# Mutating a minibinder against an NTF2-like protein

The target is an NTF2-like protein from Schizopora paradoxa, or possibly one domain of it.

Target sequence: MTSDIVLPPTPTWAQERITAIYQAKSGDDFTNAFDAFVSKNVQSIVFNGQTLTRDQYKSQISGEKFLETSATVTFSGTVDSPVSGASSPQDFVGLSFKASVVESIRVHDAAQEHTVQSTIIIEVQSDPSIPVPKPPIRGDVDTRRVFKLTQVLVDQPGAGTSSS

Starting binder: MVEEVAEALWIIAQIYRPISAALLQDPGLTPEQRQNVKKFMEIFKRIMRILVEINQELRRRERRRERRRRRRRRRRRRQ

Structure prediction before any mutation:
């Protein structure tokens, strides 16, 4: 009997949510993926040394996806600080990733691309504002959201930027 | 011509990304100014998408025209 629902560990959760954000193909899919990652009650966002509001951060990430047809996200390092022994349920995750974003523009019959490279540190908590299904309905609702986020990011044209 | 336009659109997109981020994050903007910038940027993105679609359609038409020229040359040789 496989009636138990198992949510992914927090580092896997973070990787999946970041991937969904970059791979979203519509404005609705992006908003849903973003809202599934960043809490509506996020406490702190520091991006490239600047404090941003949630809406400013959302606009920043949305702008990286302009003209996107597809994206591939690769994680090169993930570090997790477990919550055991803490007085409040917190999970801290550090991730390094690269997102290769393919654009709709073709030059010499080749789709153009740009590359996002980033390191991000997040504090993940269960968000009490997210409704959960009432019994007897069972679901795999994941209420984890980012409440603190610190990120460094660079966005560069694809492999053709270095030597031409 | 189709290729030169594609390269120009790509360059414009590369310039747009960092400028749009810096402008939307400018703390000197009033809420009204920020809203106006967002509206302008949405219009700009729509125009860019349309231009990319037009460029791709022109590329397809050029390929169809070349195929028709090849068929006409073959028919002329068979007189």
């Amino acid at each position: 009997m496989t009636s138990d629902i198992v949510l992914p560990p927090t580092p896997t959760w973070a990787q999946e949510r970041i991937t969904a954000i970059y791979q979203a193909k519509s404005g609705d899919d992006f908003t849903n993926a973003f809202d599934a990652f960043v809490s509506k009650n996020v406490q702190s966002i520091v991006f490239n040394g600047q404090t941003l509001t949630r809406d400013q951060y959302k606009s920043q990430i949305s702008g990286e996806k302009f003209l996107e047809t597809s994206a591939t996200v690769t994680f090169s390092g993930t570090v997790d600080s477990p919550v055991s022994g803490a007085s409040s349920p917190q999970d801290f995750v550090g991730l390094s990733f690269k997102a290769s974003v393919v654009e709709s523009i073709r030059v010499h019959d080749a789709a153009q691309e740009h590359t996002v490279q980033s390191t991000i540190i997040i504090e993940v908590q269960s968000d009490p504002s997210i409704p959960v299904p009432k019994p007897p309905i069972r679901g795999d609702v994941d209420t984890r959201r980012v409440f603190k986020l610190t990120q460094v990011l660079v966005d560069q044209p694809g492999a053709g930027t270095s030597s031409s | 011509m189709v290729e030169e336009v594609a390269e120009a659109l790509w360059i414009i997109a590369q310039i747009y990304r960092p400028i749009s981020a810096a402008l939307l994050q400018d703390p000197g903007l009033t809420p009204e100014q920020r809203q106006n910038v967002k509206k302008f940027m949405e219009i700009f993105k729509r125009i860019m998408r349309i231009l990319v679609e037009i460029n791709q359609e022109l590329r397809r038409r050029e390929r169809r025209r070349e195929r028709r020229r090849r068929r006409r040359r073959r028919r002329r040789r068979r007189q």

All structures and outcomes here are computed rather than measured, so real binding may differ.

1. With E3M and L9M, predicted binding drops sharply. In the starting design, binder E3 rests against target V107 and hydrogen bonds to H108, while binder L9 only grazes target I105. The variant cannot be placed reliably on the target. Losing the hydrogen bonds is a plausible cause, though L9M may share the blame.

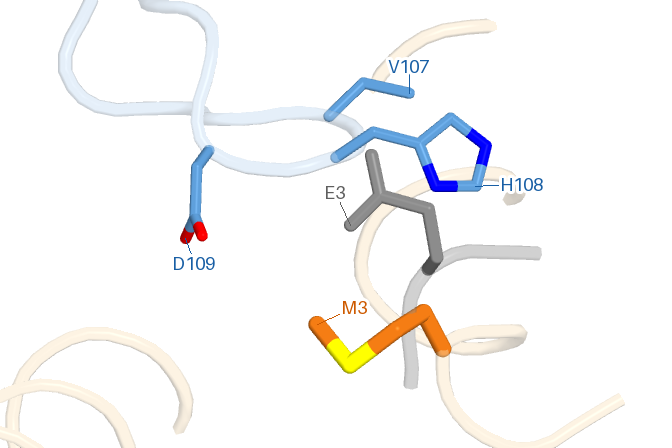
E3M near target V107, H108 and D109, with the old side chain in gray, the new one in orange and target residues in blue. These views use one predicted model apiece and draw its polar contacts as dashes; the text follows the consensus of the predictions, so the two can differ.

2. With E3D and R34F included, the binder is expected to outbind the starting design. The shorter D3 gives up target V107 but keeps the hydrogen bonds to H108. Binder R34 had no steady partner, whereas F34 lays its ring against target D55 and Q56. Either mutation could supply the gain, and both carry forward as the current lead.

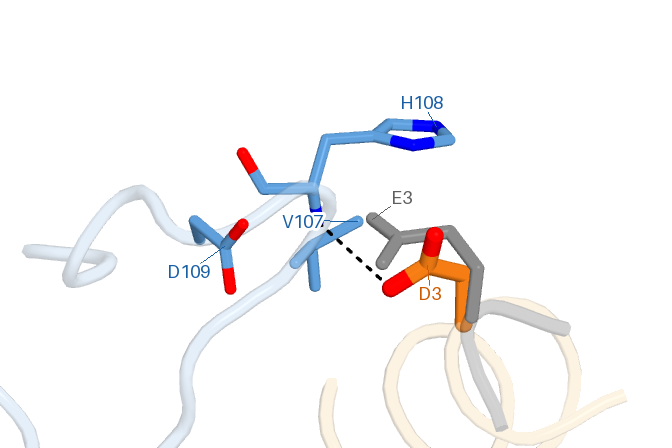
E3D beside target V107, H108 and D109.

3. Next come M48Q and R49K, which badly hurt modelled binding. Binder M48 sits against target F66, and binder R49 brushes F66 and L67. No dependable complex emerges after the change. Polar glutamine is probably a poor substitute for methionine beside an aromatic ring, but the two mutations are not separated.

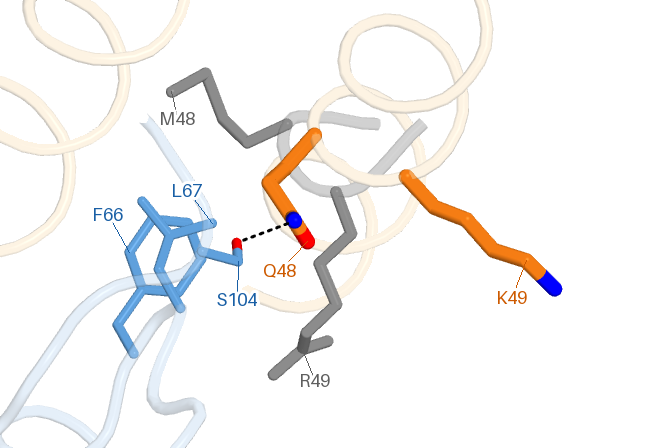
M48Q and R49K with target F66, L67 and S104.

4. For Q25M and K45M, the prediction is weaker binding. Binder M25 reaches target F47 and stays against L52, but cannot make glutamine's hydrogen bond to Q60. Binder M45 touches target F66, as the lysine did. The missing bond may be the cost, along with one lost between binder D3 and the backbone of target H108.

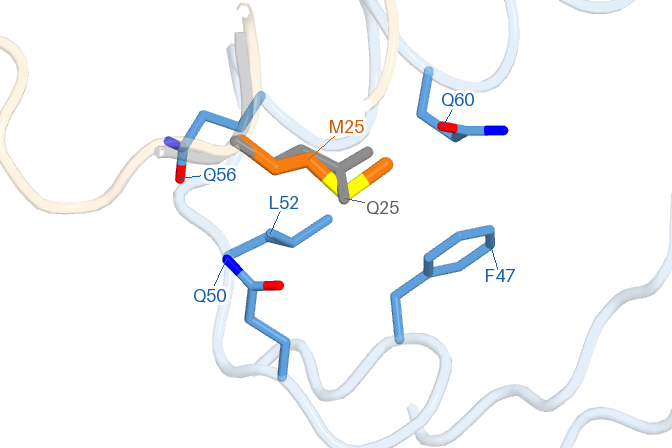
Q25M among target F47, Q50, L52, Q56 and Q60.

5. With R59K, predicted binding stays about level. Binder R59 forms a salt bridge with target D109, which the shorter lysine hardly reaches, and binder D3 again loses its backbone bond to target H108. Neither link seems essential here. The current lead keeps R59.

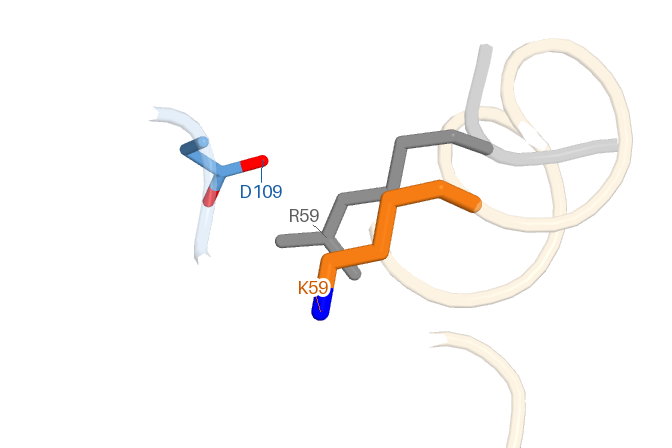
R59K next to target D109.

6. Carrying K45E, the binder is expected to outbind the current lead. Both side chains lie against target F66, so that contact does not explain why reversing the charge helps. Elsewhere, binder L24 gains contact with target S59 and Q60, and binder Q25 with target F47, while some hydrogen bonds disappear. The binder may be settling a little differently. K45E joins the current lead.

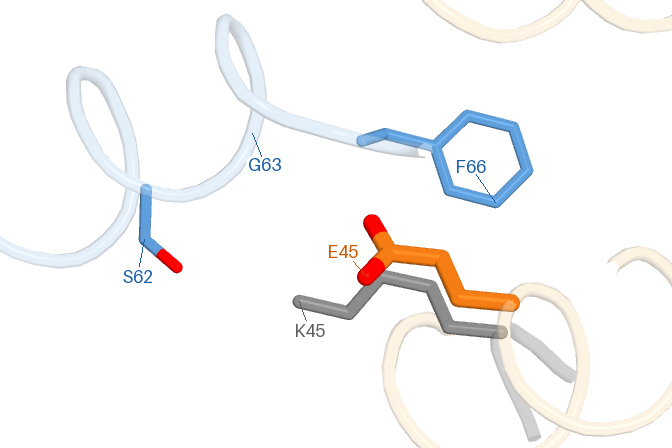
K45E with target S62, G63 and F66.

7. The next variant has E7R, which neither helps nor hurts computed binding. Binder E7 leans on target V107, whereas R7 hydrogen bonds to target H108. This looks like an even trade at a position that tolerates either charge, and E7 stays.

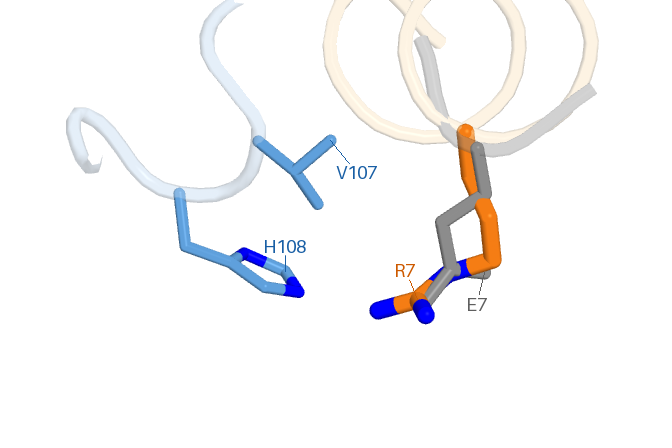
E7R beside target V107 and H108.

8. For W10Y, the call is worse predicted binding. Binder W10 spreads across target I105, Q112 and P157. The smaller tyrosine keeps Q112 but exchanges the others for V107, and binder D3 loses its hold on target H108. The smaller ring may fill this site less well, so the current lead is unchanged.

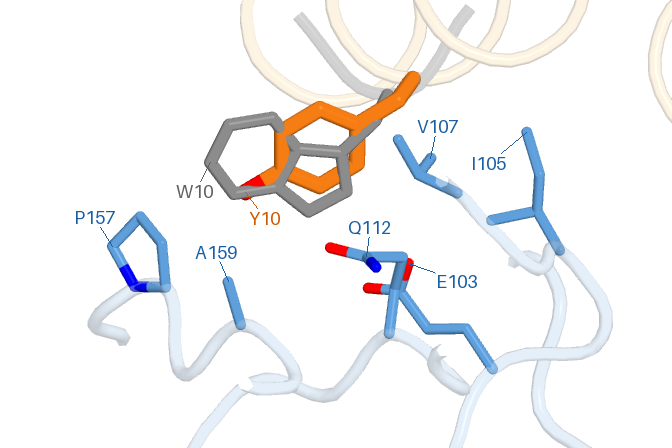
W10Y among target E103, I105, V107, Q112 and P157.

9. With W10Y and Q14F together, predicted binding goes up. Binder Q14 touched target P157, and F14 extends that contact to H114, D155 and Q156. Binder Y10 now keeps the tryptophan's partners, adds target E103 and E113, and hydrogen bonds to the backbone of E113 and G158. Since W10Y alone did worse, Q14F makes the difference, perhaps by seating the helix so that tyrosine fits. Both mutations enter the current lead.

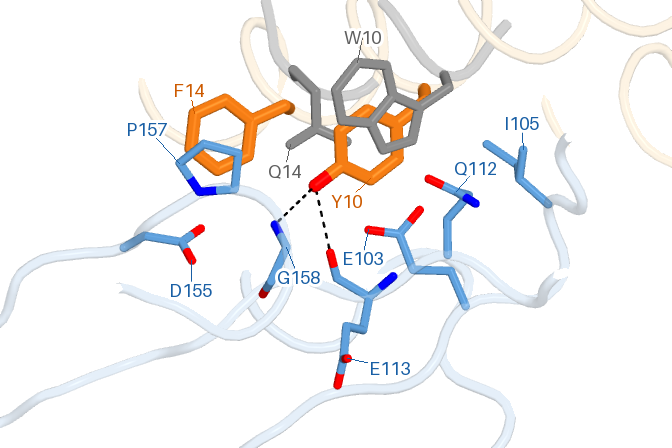
W10Y and Q14F with target E103, I105, Q112, E113, D155, P157 and G158.

10. Given F34H and R49E, the binder is expected to fall far short of the current lead. Binder F34 covers target D55 and Q56, and binder R49 now rests on target F66. The variant has no trustworthy placement. A more polar ring at 34 or a reversed charge at 49 could be responsible.

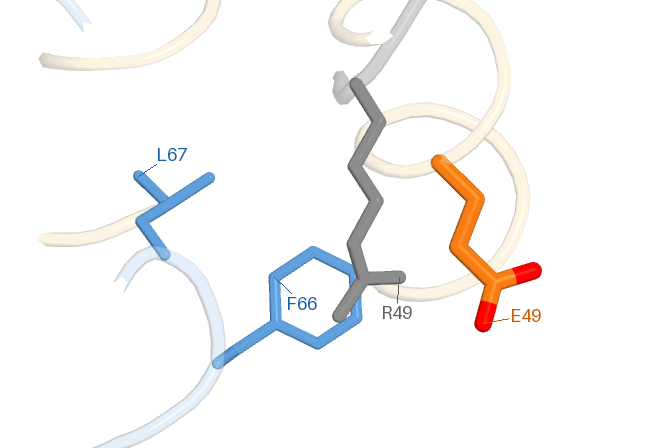
R49E near target F66 and L67.

11. This variant combines N55V and R63H, which hurt modelled binding. Binder N55 only skims target R106, and valine finds no steady partner. Binder R63 has a salt bridge to target D109 that the shorter, mostly neutral histidine fails to keep. That loss is the likelier cause, though it is not isolated.

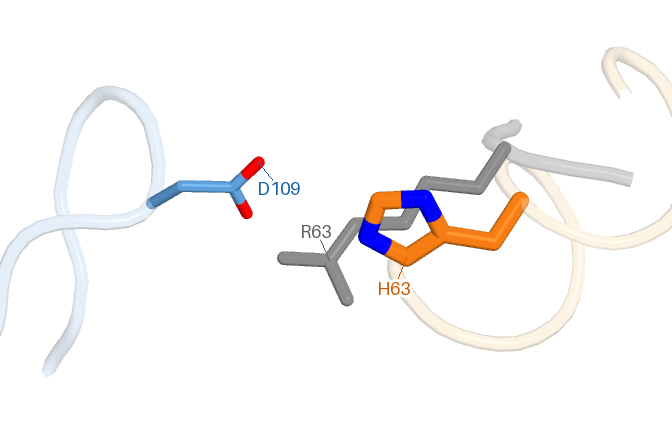
R63H next to target D109.

12. For E7R and Y10W, the prediction is much weaker binding. Binder R7 makes only faint contact with target V107 and H108. Restoring tryptophan removes tyrosine's hydrogen bonds to the target backbone, and binder F14 loses target H114, D155 and Q156. E7R was neutral earlier, so suspicion falls on the bulky W10, which may keep F14 from settling.

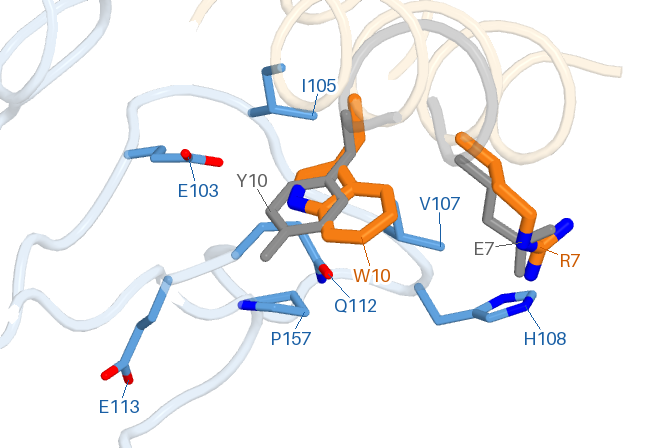
Y10W and E7R with target E103, I105, V107, H108, Q112, E113 and P157.

13. With L9H and V52E, predicted binding falls steeply. Binder V52 nestles against target L67, S104 and I105, while binder L9 lies at the edge of I105. No convincing bound arrangement is found for the variant. A charge in that largely hydrophobic patch is probably costly, and the histidine may add to the damage.

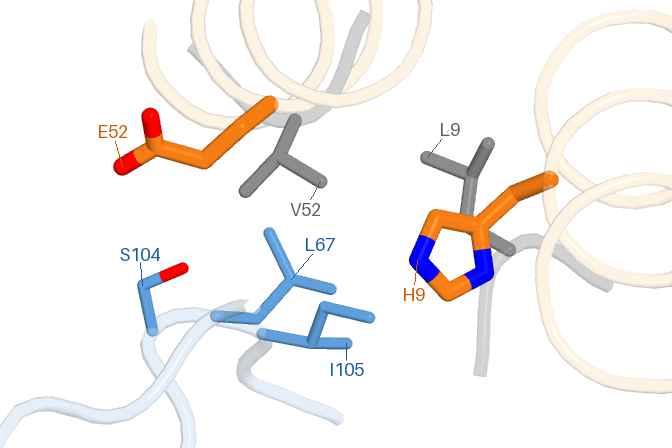
V52E and L9H, laid onto the earlier design's pose, with target L67, S104 and I105.

14. With F34Y and K38R in place, the binder is expected to track the current lead closely. Binder Y34 touches target D55 and Q56 more lightly than phenylalanine did, while binder R38 turns lysine's glancing contact with target S59 into a hydrogen bond. The effects may cancel, and neither mutation is kept.

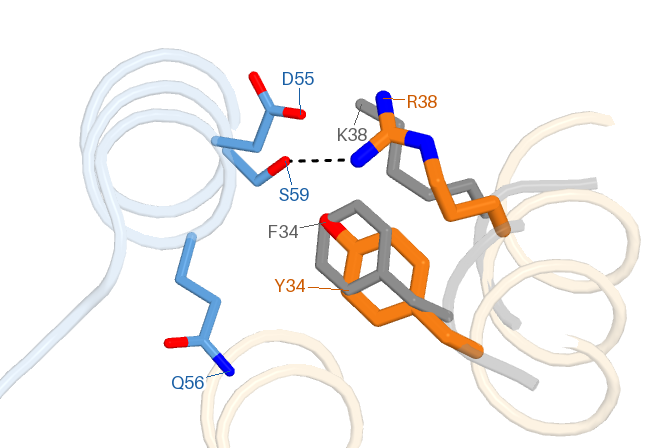
F34Y and K38R beside target D55, Q56 and S59.

15. Here the mutations are R49L and V52F, which severely hurt computed binding. They replace binder residues that meet target F66, L67, S104 and I105, and the resulting complex is too uncertain to read. Phenylalanine may be too large for valine's place, or the arginine may matter in its own right.

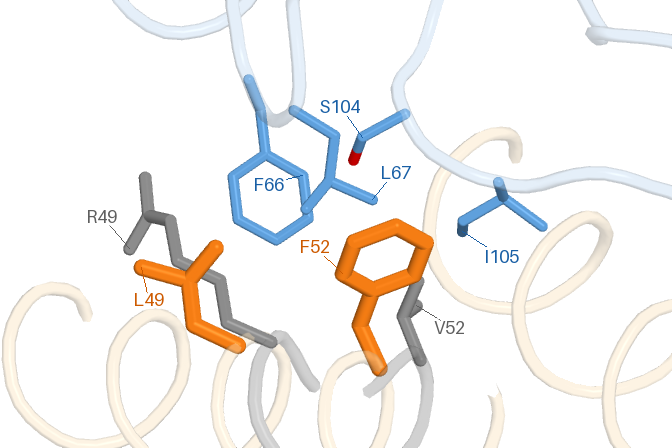
V52F and R49L with target F66, L67, S104 and I105.

The best design overall is variant 9, which carries E3D, W10Y, Q14F, R34F and K45E. It is predicted to bind far better than the starting design, and its interface is modelled with confidence.

Final binder: MVDEVAEALYIIAFIYRPISAALLQDPGLTPEQFQNVKKFMEIFERIMRILVEINQELRRRERRRERRRRRRRRRRRRQ

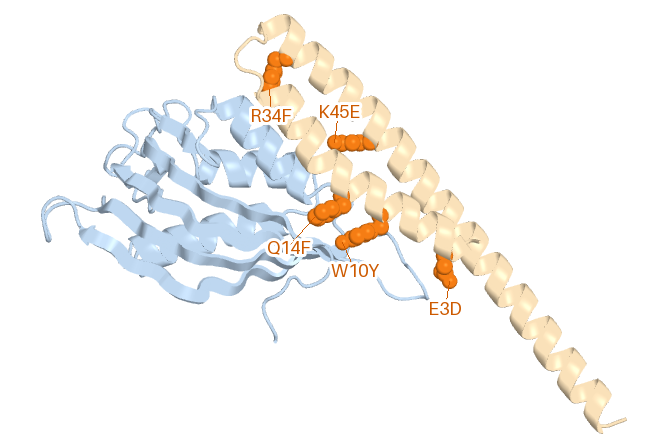
The final complex, with the target in pale blue, the binder in pale orange and side chains that differ from the start as orange spheres.

What does this target want? On the binder's first helix, the predictions favor tyrosine at 10 together with phenylalanine at 14, an aromatic pair around target P157. They also appear to favor hydrogen bonding side chains at 3 and 25: aspartate for target H108 and glutamine for target Q60. Binder Y16 against target F66, and binder R17 bridging to target E103, are part of the interface but were never varied.

On the second helix, the predictions favor glutamate over lysine at 45, with M48, R49 and a compact hydrophobic V52 facing the target patch of F66, L67 and I105. Phenylalanine or perhaps tyrosine suits position 34, and arginine at 63 pairs with target D109, while 59 tolerates lysine.

The changes to avoid are methionine at 3 or 25, splitting the Y10 and F14 pair, a polar residue at 48, replacing R49 or R63, and charge or bulk at 52. Most of these warnings come from paired mutations, so the blame on any one residue remains an inference.